# Side-chain swaps in a nanobody against aqualysin-1

The starting design is a 114-residue nanobody modelled against bacterial aqualysin-1. All structures and binding outcomes here are predictions, obtained by scoring computer-generated interfaces rather than by measurement.

Target: MDEEYNKKGYDFQPNGTYYYSSGGTQRAWLKGPAGTDFDLYLWRWNGSRWVTVASSTGPTSEESISYSGTAGYYVWRIYAYSGSGTYEFWLQRP

Starting nanobody: QVQLVETGGGLVQPGGSLRLSCTASGFTYSILSMTWYRQAPGKQRELVAVILILDGTTNYTDSVRGRFTISRDNTKNMVYLQMNSLKPEDTAVYYCNVNNDDSWGQGTQVTVSS

Modelled complex:
């Protein structure tokens, strides 16, 4: 999956929305263009709001998360802190 | 440029009803959840009601449960708050919000007084 960001870009995965998981290890990998700073977050619904439960915000164009979670609603957020361009995203649900 | 416009506030007697509306526009991303908050003078903004867009799951703060109902019109990208059995303690400026984002509208004033 490839996405291009403009000015103040962030995106949700998979397919722009959240999913239900019965629990287990949530894994994702992000590869952004060289010279950009794209960050990866995992949000979980706590009953009232979305809460960041994991993040990968290093300076490289490549981010990954492996998170052992409980049952609930999850969504991946990709944020273009600096730069723009097409990213690749891979998701492995439990 | 995200825009949130709240309407439907006003002055009402205790026991009365109001229906608030929120229009959300200018989003380049999906709406996952919509939330009503309120802020009374001298207090922090507090959550009132929330709805998850895909399955319609709702939640409410305890003080409004059974009196307030959040709903959404998917065809118009609008969310509503039906407020029944209003009490003076419900007096506040009411705000809507998308995805727990830091974007806010002007809010709509609700005043409940005898």
């Amino acid at each position: 999956m490839d996405e291009e960001y403009n000015k103040k870009g962030y995106d949700f995965q998979p397919n722009g929305t959240y999913y239900y998981s019965s629990g287990g290890t949530q894994r994702a990998w992000l590869k952004g263009p060289a010279g950009t700073d794209f960050d990866l977050y995992l949000w979980r619904w706590n009953g009232s709001r979305w809460v960041t439960v994991a993040s990968s915000t290093g300076p490289t164009s490549e981010e990954s998360i492996s998170y052992s979670g409980t049952a609930g609603y999850y969504v991946w957020r990709i944020y273009a802190y600096s730069g723009s361009g097409t990213y690749e995203f891979w998701l492995q649900r439990p | 440029q995200v825009q949130l416009v709240e309407t439907g506030g006003g002055l009402v007697q205790p026991g009365g009803s109001l229906r608030l509306s929120c229009t959300a526009s200018g989003f380049t991303y999906s709406i996952l959840s919509m939330t009503w908050y309120r802020q009374a003078p001298g207090k922090q903004r507090e959550l009132v009601a929330v709805i998850l867009i895909l399955d319609g799951t709702t939640n409410y703060t305890d003080s409004v449960r059974g009196r307030f109902t959040i709903s959404r019109d998917n065809t118009k990208n609008m969310v509503y708050l039906q407020m029944n059995s209003l009490k003076p303690e419900d007096t506040a400026v009411y705000y809507c919000n998308v995805n727990n984002d830091d974007s806010w509208g002007q809010g709509t004033q609700v005043t409940v007084s005898s």

Numbering runs sequentially along each chain, without an antibody scheme. The nanobody sits on an aromatic patch formed by target strand residues Y10, F12, W45, W50 and Y73 and loop residue Y18. Binder L32 in CDR1 and L52 in CDR2 pack across it, while CDR2 and CDR3 also reach the target's G47–R49 loop. Each candidate is built from, and compared with, the best design so far, called the template.

## Y29→V + S30→T + N59→P

In CDR1, Y29 packs against target Y10 and F12 and hydrogen-bonds to Y10, while S30 bonds to the target's G16 backbone. N59 in CDR2 bonds to target G47 and S48. What happens when all three change?

Prediction: The candidate scores far below the template. V29 keeps the packing without the bond, T30 keeps its bond, and P59 only grazes G47. Losing polar anchors is a plausible cause.

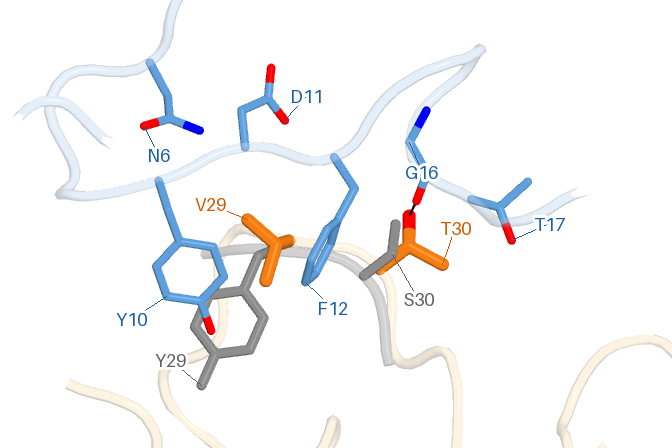
Y29→V + S30→T near target Y10, F12 and G16, with old side chains gray, new ones orange and target residues blue. Throughout, dashed lines are the polar contacts of just the one model drawn; the text goes by what most predictions agree on, which may be fewer bonds.

## S30→T + N59→P

Suppose Y29 stays, and only the hydrogen-bonding S30 and N59 change. How does that fare?

Prediction: Again far below the template, with no reliable pose. This pair is damaging even with tyrosine retained, perhaps because proline cannot donate hydrogen bonds and constrains the backbone.

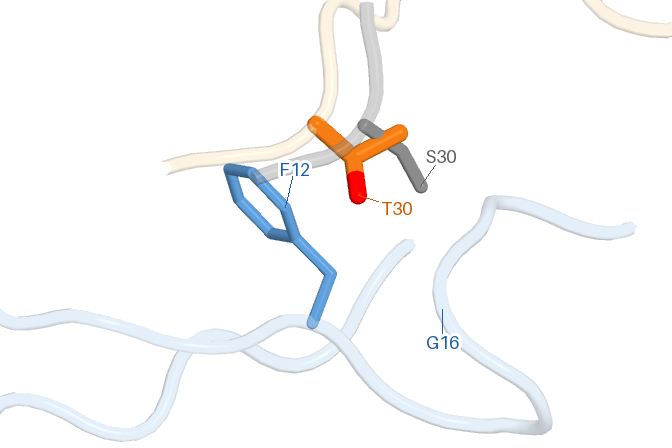
S30→T beside target F12 and G16.

## Y29→N + N100→R

Y29 rests on target Y10 and F12. N100 in CDR3 lies against target R49 and bonds to the W50 backbone. Do asparagine and arginine suit these places?

Prediction: The pair scores far below the template and finds no dependable placement. Asparagine offers less nonpolar surface, and arginine may be repelled by target R49.

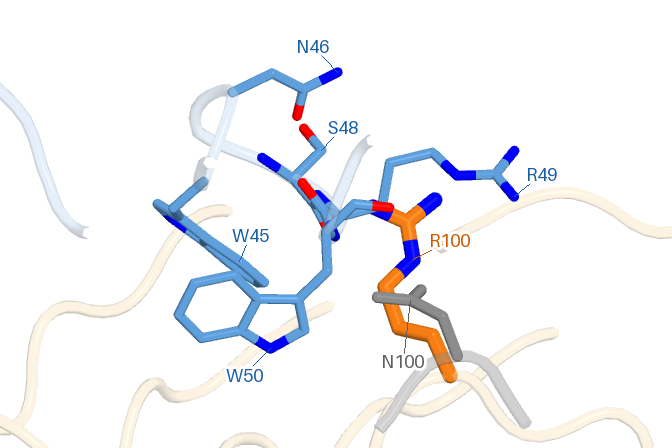
N100→R overlaid on the template's pose, near target R49 and W50.

## S30→T + L54→N + N59→P

L54 in CDR2 packs against target T17 and Y18 and makes a backbone bond to Y18. What if it changes alongside the hydrogen-bonding S30 and N59?

Prediction: The score falls far below the template's, and the binding position is uncertain. The other two swaps do this by themselves, so we learn little about N54.

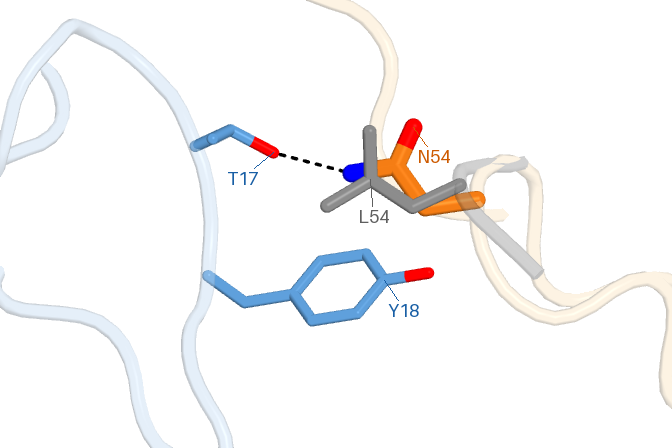
L54→N beside target T17 and Y18.

## L54→N + D55→A + N100→Q

L54 contacts target T17 and Y18, its neighbor D55 bonds to target Y73, and N100 meets target R49 and W50. What does this combination do?

Prediction: It scores above the template and replaces it, so all three swaps carry forward. N54 makes only light contact, but A55 packs against Y18 and Y73 and makes a backbone bond to Y18. Q100 keeps the W50 backbone bond and adds packing on that residue. Closer contact with aromatics may explain the gain, though no swap is isolated.

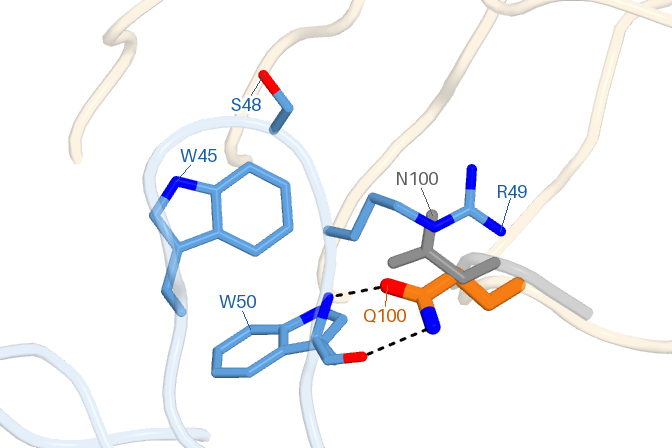
N100→Q near target R49 and W50.

## Y29→F + S30→T + N54→P

In this template, Y29 packs against target Y10 and F12, S30 bonds to target G16, and N54 brushes target T17 and Y18. How do these modest contacts respond?

Prediction: This candidate scores below the template. P54 packs against Y18, but F29 and T30 only skim the target and binder A55 loses Y73. Those losses probably outweigh the gain.

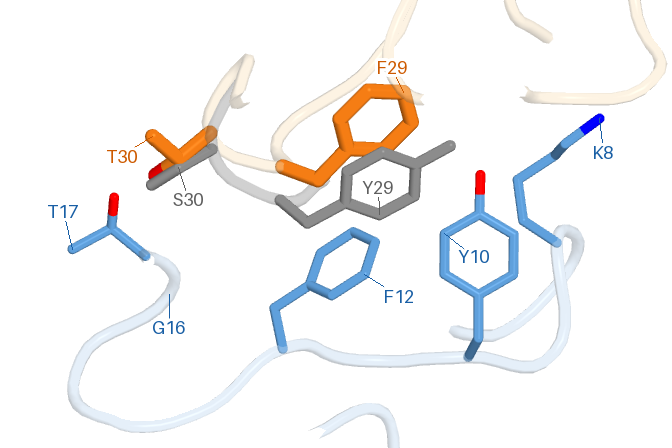
Y29→F + S30→T near target Y10, F12 and G16.

## A55→L + D102→I

A55 contacts target Y18 and Y73, while D102 in CDR3 has no steady partner. What does more hydrophobic bulk bring?

Prediction: The score is about level with the template, which stays. L55 keeps the backbone bond and Y73 contact, but loses Y18 packing, and binder L52 loses Y73. I102 merely grazes target E3 and Y5, so the bulk seems to add little.

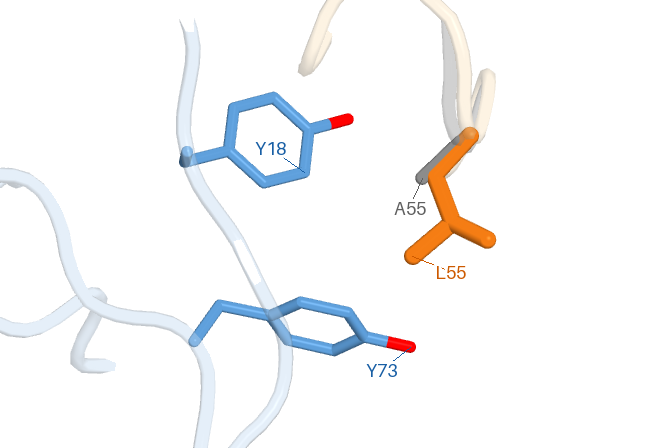
A55→L beside target Y18 and Y73.

## S30→T + S33→G

S30 bonds to target G16, while S33, also in CDR1, packs against target W45 and bonds to W50. Can these serines be exchanged?

Prediction: The result is far below the template. The pose shifts, T30 keeps only faint contact, and G33 has no steady partner. Glycine lacks the hydroxyl that probably helps position this loop.

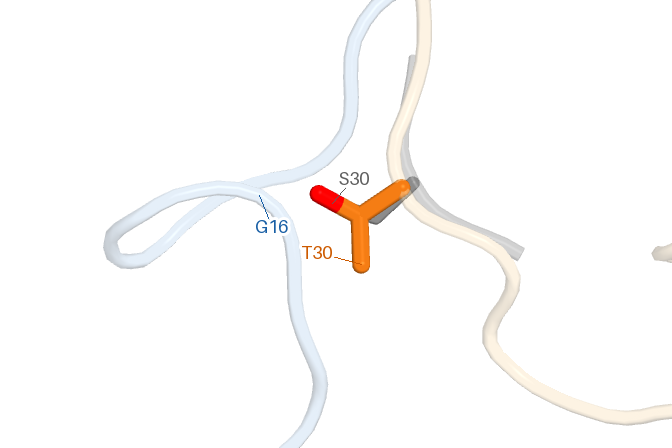
S30→T beside target G16.

## L32→T + N54→G + Q100→Y

L32 contacts target F12, T17, Y18, W50 and V75. N54 brushes target T17 and Y18, and Q100 meets target R49 and W50. What follows from two smaller residues and a new ring?

Prediction: The candidate scores below the template, in a different pose. T32 and G54 have no steady contacts, while Y100 packs against F12, Y18 and W50 and bonds to the G16 and Y18 backbones. Tyrosine appears to take over part of leucine's patch without fully compensating.

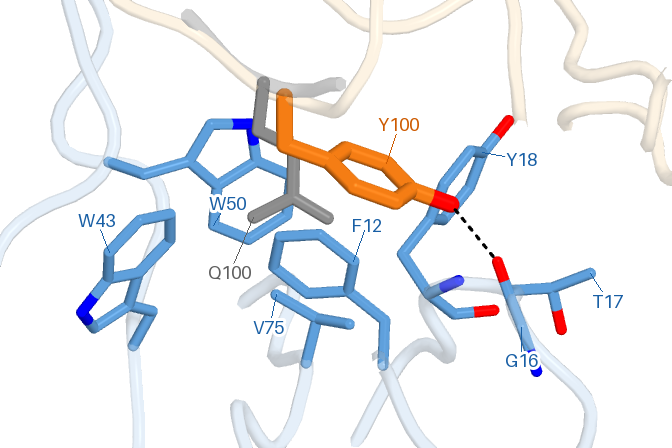
Q100→Y with the binders superimposed, near target F12, Y18 and W50.

## L52→I + A55→P

L52 nestles among target Y18, W45, W50 and Y73, with A55 also touching Y18 and Y73. Does shape matter if both stay nonpolar?

Prediction: These swaps score far below the template. I52 loses W50 and Y73, P55 keeps only Y18 packing, and several CDR1 contacts disappear. Isoleucine branches nearer the backbone, which may spoil the fit, and proline has no backbone NH to donate.

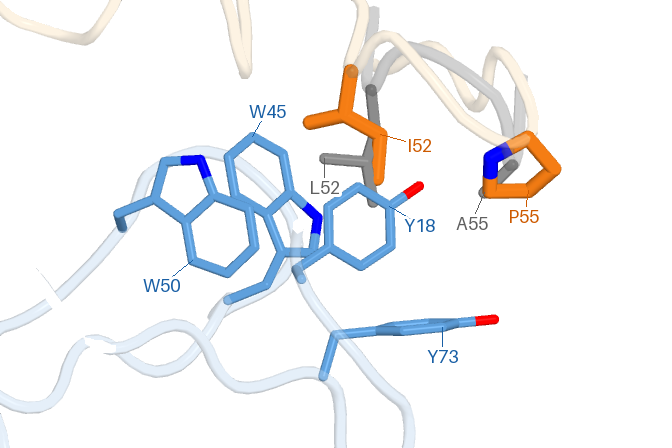
L52→I + A55→P among target Y18, W45, W50 and Y73.

## N99→S + D102→N

In CDR3, N99 lightly touches target F12 and W43, and D102 has no steady contact. How much do such residues matter?

Prediction: The candidate lands far below the template. Neither new residue holds the target, the pose shifts, and binder Q100 loses R49 and W50. The original residues may support the loop's shape.

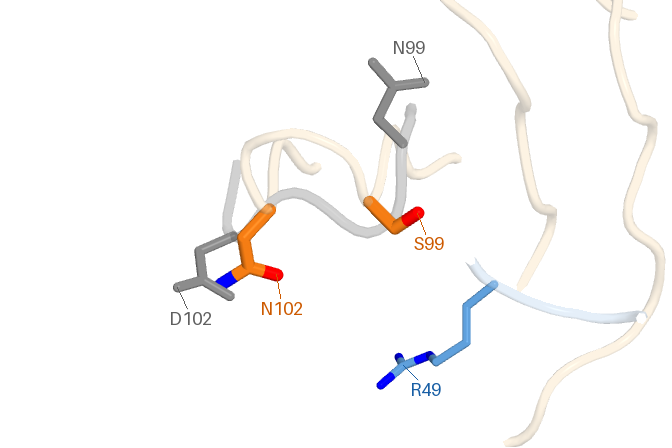
N99→S + D102→N with the binders superimposed, near target R49.

## L52→F + S103→L

L52 fills the target's aromatic cluster, while S103, at the end of CDR3, brushes target K7. Is there room for larger side chains?

Prediction: Far below the template, and without a trustworthy pose. Phenylalanine may crowd the cluster, although L103 could also contribute.

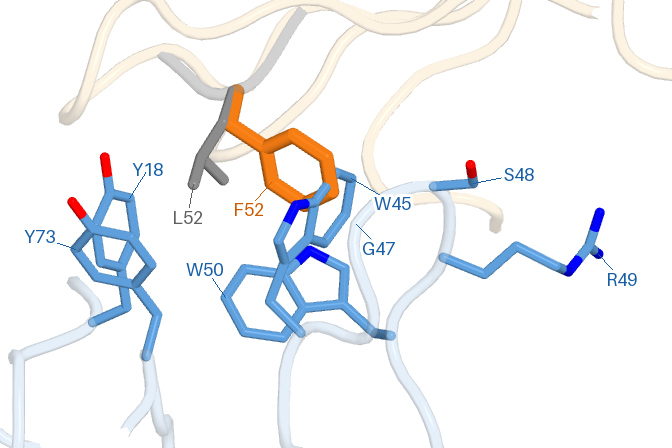
L52→F overlaid on the template's pose, among target Y18, W45, W50 and Y73.

## L52→D + N59→S + D102→Y

L52 lies among target aromatics, N59 bonds to target G47 and S48, and D102 has no regular partner. What if the negative charge moves from 102 to 52?

Prediction: The score drops far below the template's, with no convincing placement. Burying aspartate among rings is probably costly, and serine may be too short to replace N59.

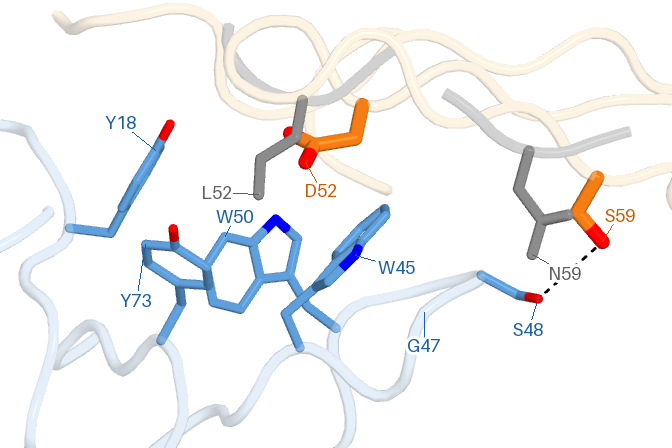
L52→D + N59→S near target W45, S48, W50 and Y73.

## Y29→V + I53→V

Y29 packs against target Y10 and F12, and I53 in CDR2 makes a backbone bond to target Y18. How do two valines compare?

Prediction: They score above the template, and both carry forward. The valines keep the same contacts, which leaves the gain unexplained. Evidently position 29 can do without a ring here.

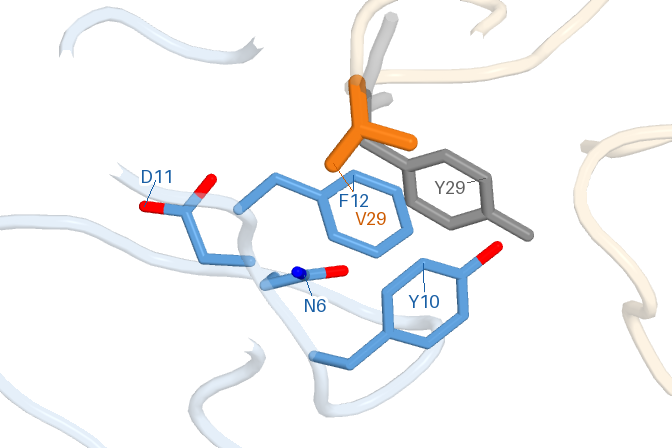
Y29→V beside target Y10 and F12.

## L52→D + V53→I + D101→E

L52 occupies the aromatic cluster, V53 bonds to target Y18, and D101 in CDR3 bonds to and packs against target Y10. How does aspartate fare in this company?

Prediction: The candidate scores far below the template and has no reliable pose. Charge at 52 is again the likely cause, so E101 cannot be judged separately.

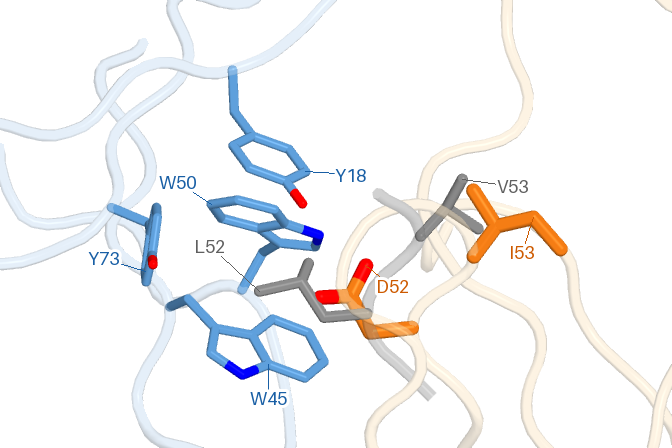
L52→D + V53→I near target Y18, W45, W50 and Y73.

## N54→L + Q100→N

N54 brushes target T17 and Y18, while Q100 packs against target R49 and W50 and bonds to the latter. What does restoring the starting residues do?

Prediction: The reversal scores below the template. L54 regains its packing and Y18 bond, but binder V53 loses its own. N100 keeps W50 but loses R49, and binder D101 loses Y10 packing. Glutamine's reach may help, although the two swaps remain entangled.

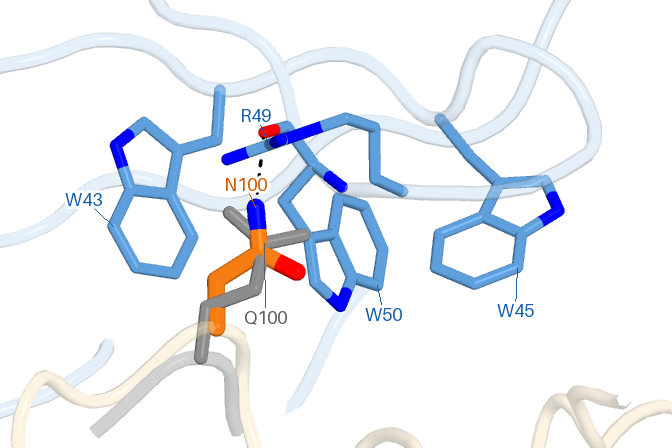
Q100→N near target R49 and W50.

## V50→E + V53→L + N54→Y

V50 in CDR2 packs against target W45 and S48, V53 bonds to target Y18, and N54 brushes T17 and Y18. Can CDR2 take three larger residues?

Prediction: This one scores far below the template. E50 and L53 keep the old contacts and Y54 packs against Y18, but binder N59 loses its G47 bond. A carboxylate against W45 may be poorly solvated.

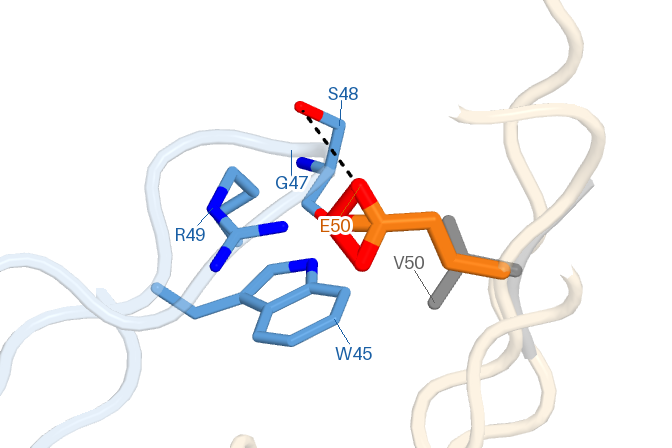
V50→E near target W45, G47 and S48.

## The resulting design

The best design carries Y29→V + I53→V + L54→N + D55→A + N100→Q. It scores far above the start, with a confidently predicted interface.

Final nanobody: QVQLVETGGGLVQPGGSLRLSCTASGFTVSILSMTWYRQAPGKQRELVAVILVNAGTTNYTDSVRGRFTISRDNTKNMVYLQMNSLKPEDTAVYYCNVNQDDSWGQGTQVTVSS

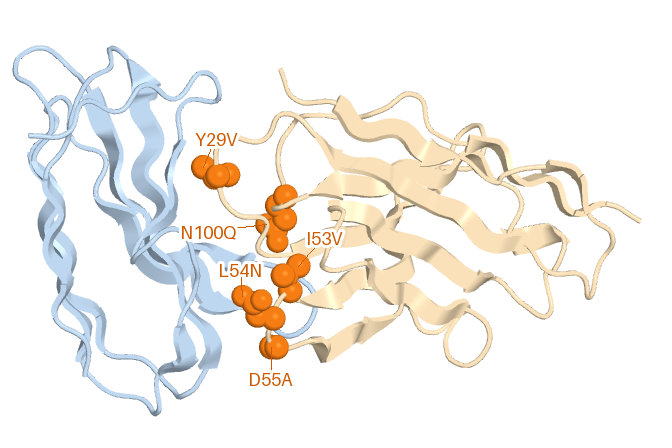
The final complex, with the target pale blue, the binder pale orange and side chains changed from the start as orange spheres.

## What this target wants

The predictions favor leucines at binder positions 32 and 52 against the target's aromatic patch, flanked by compact nonpolar residues at 29, 50, 53 and 55. Binder 53 and 55 also supply backbone bonds to target Y18. Around this core, they favor neutral hydrogen-bonding side chains: S33 and Q100 for target W50, and N59 for target G47 and S48. Binder D101 bonds to target Y10.

They disfavor candidates with acids at 50 or 52, other shapes at 52, arginine at 100, glycine at 33, threonine at 30, or proline at 54, 55 or 59, and the joint replacement of N99 and D102. Because every candidate combines swaps, each single-position preference remains an inference.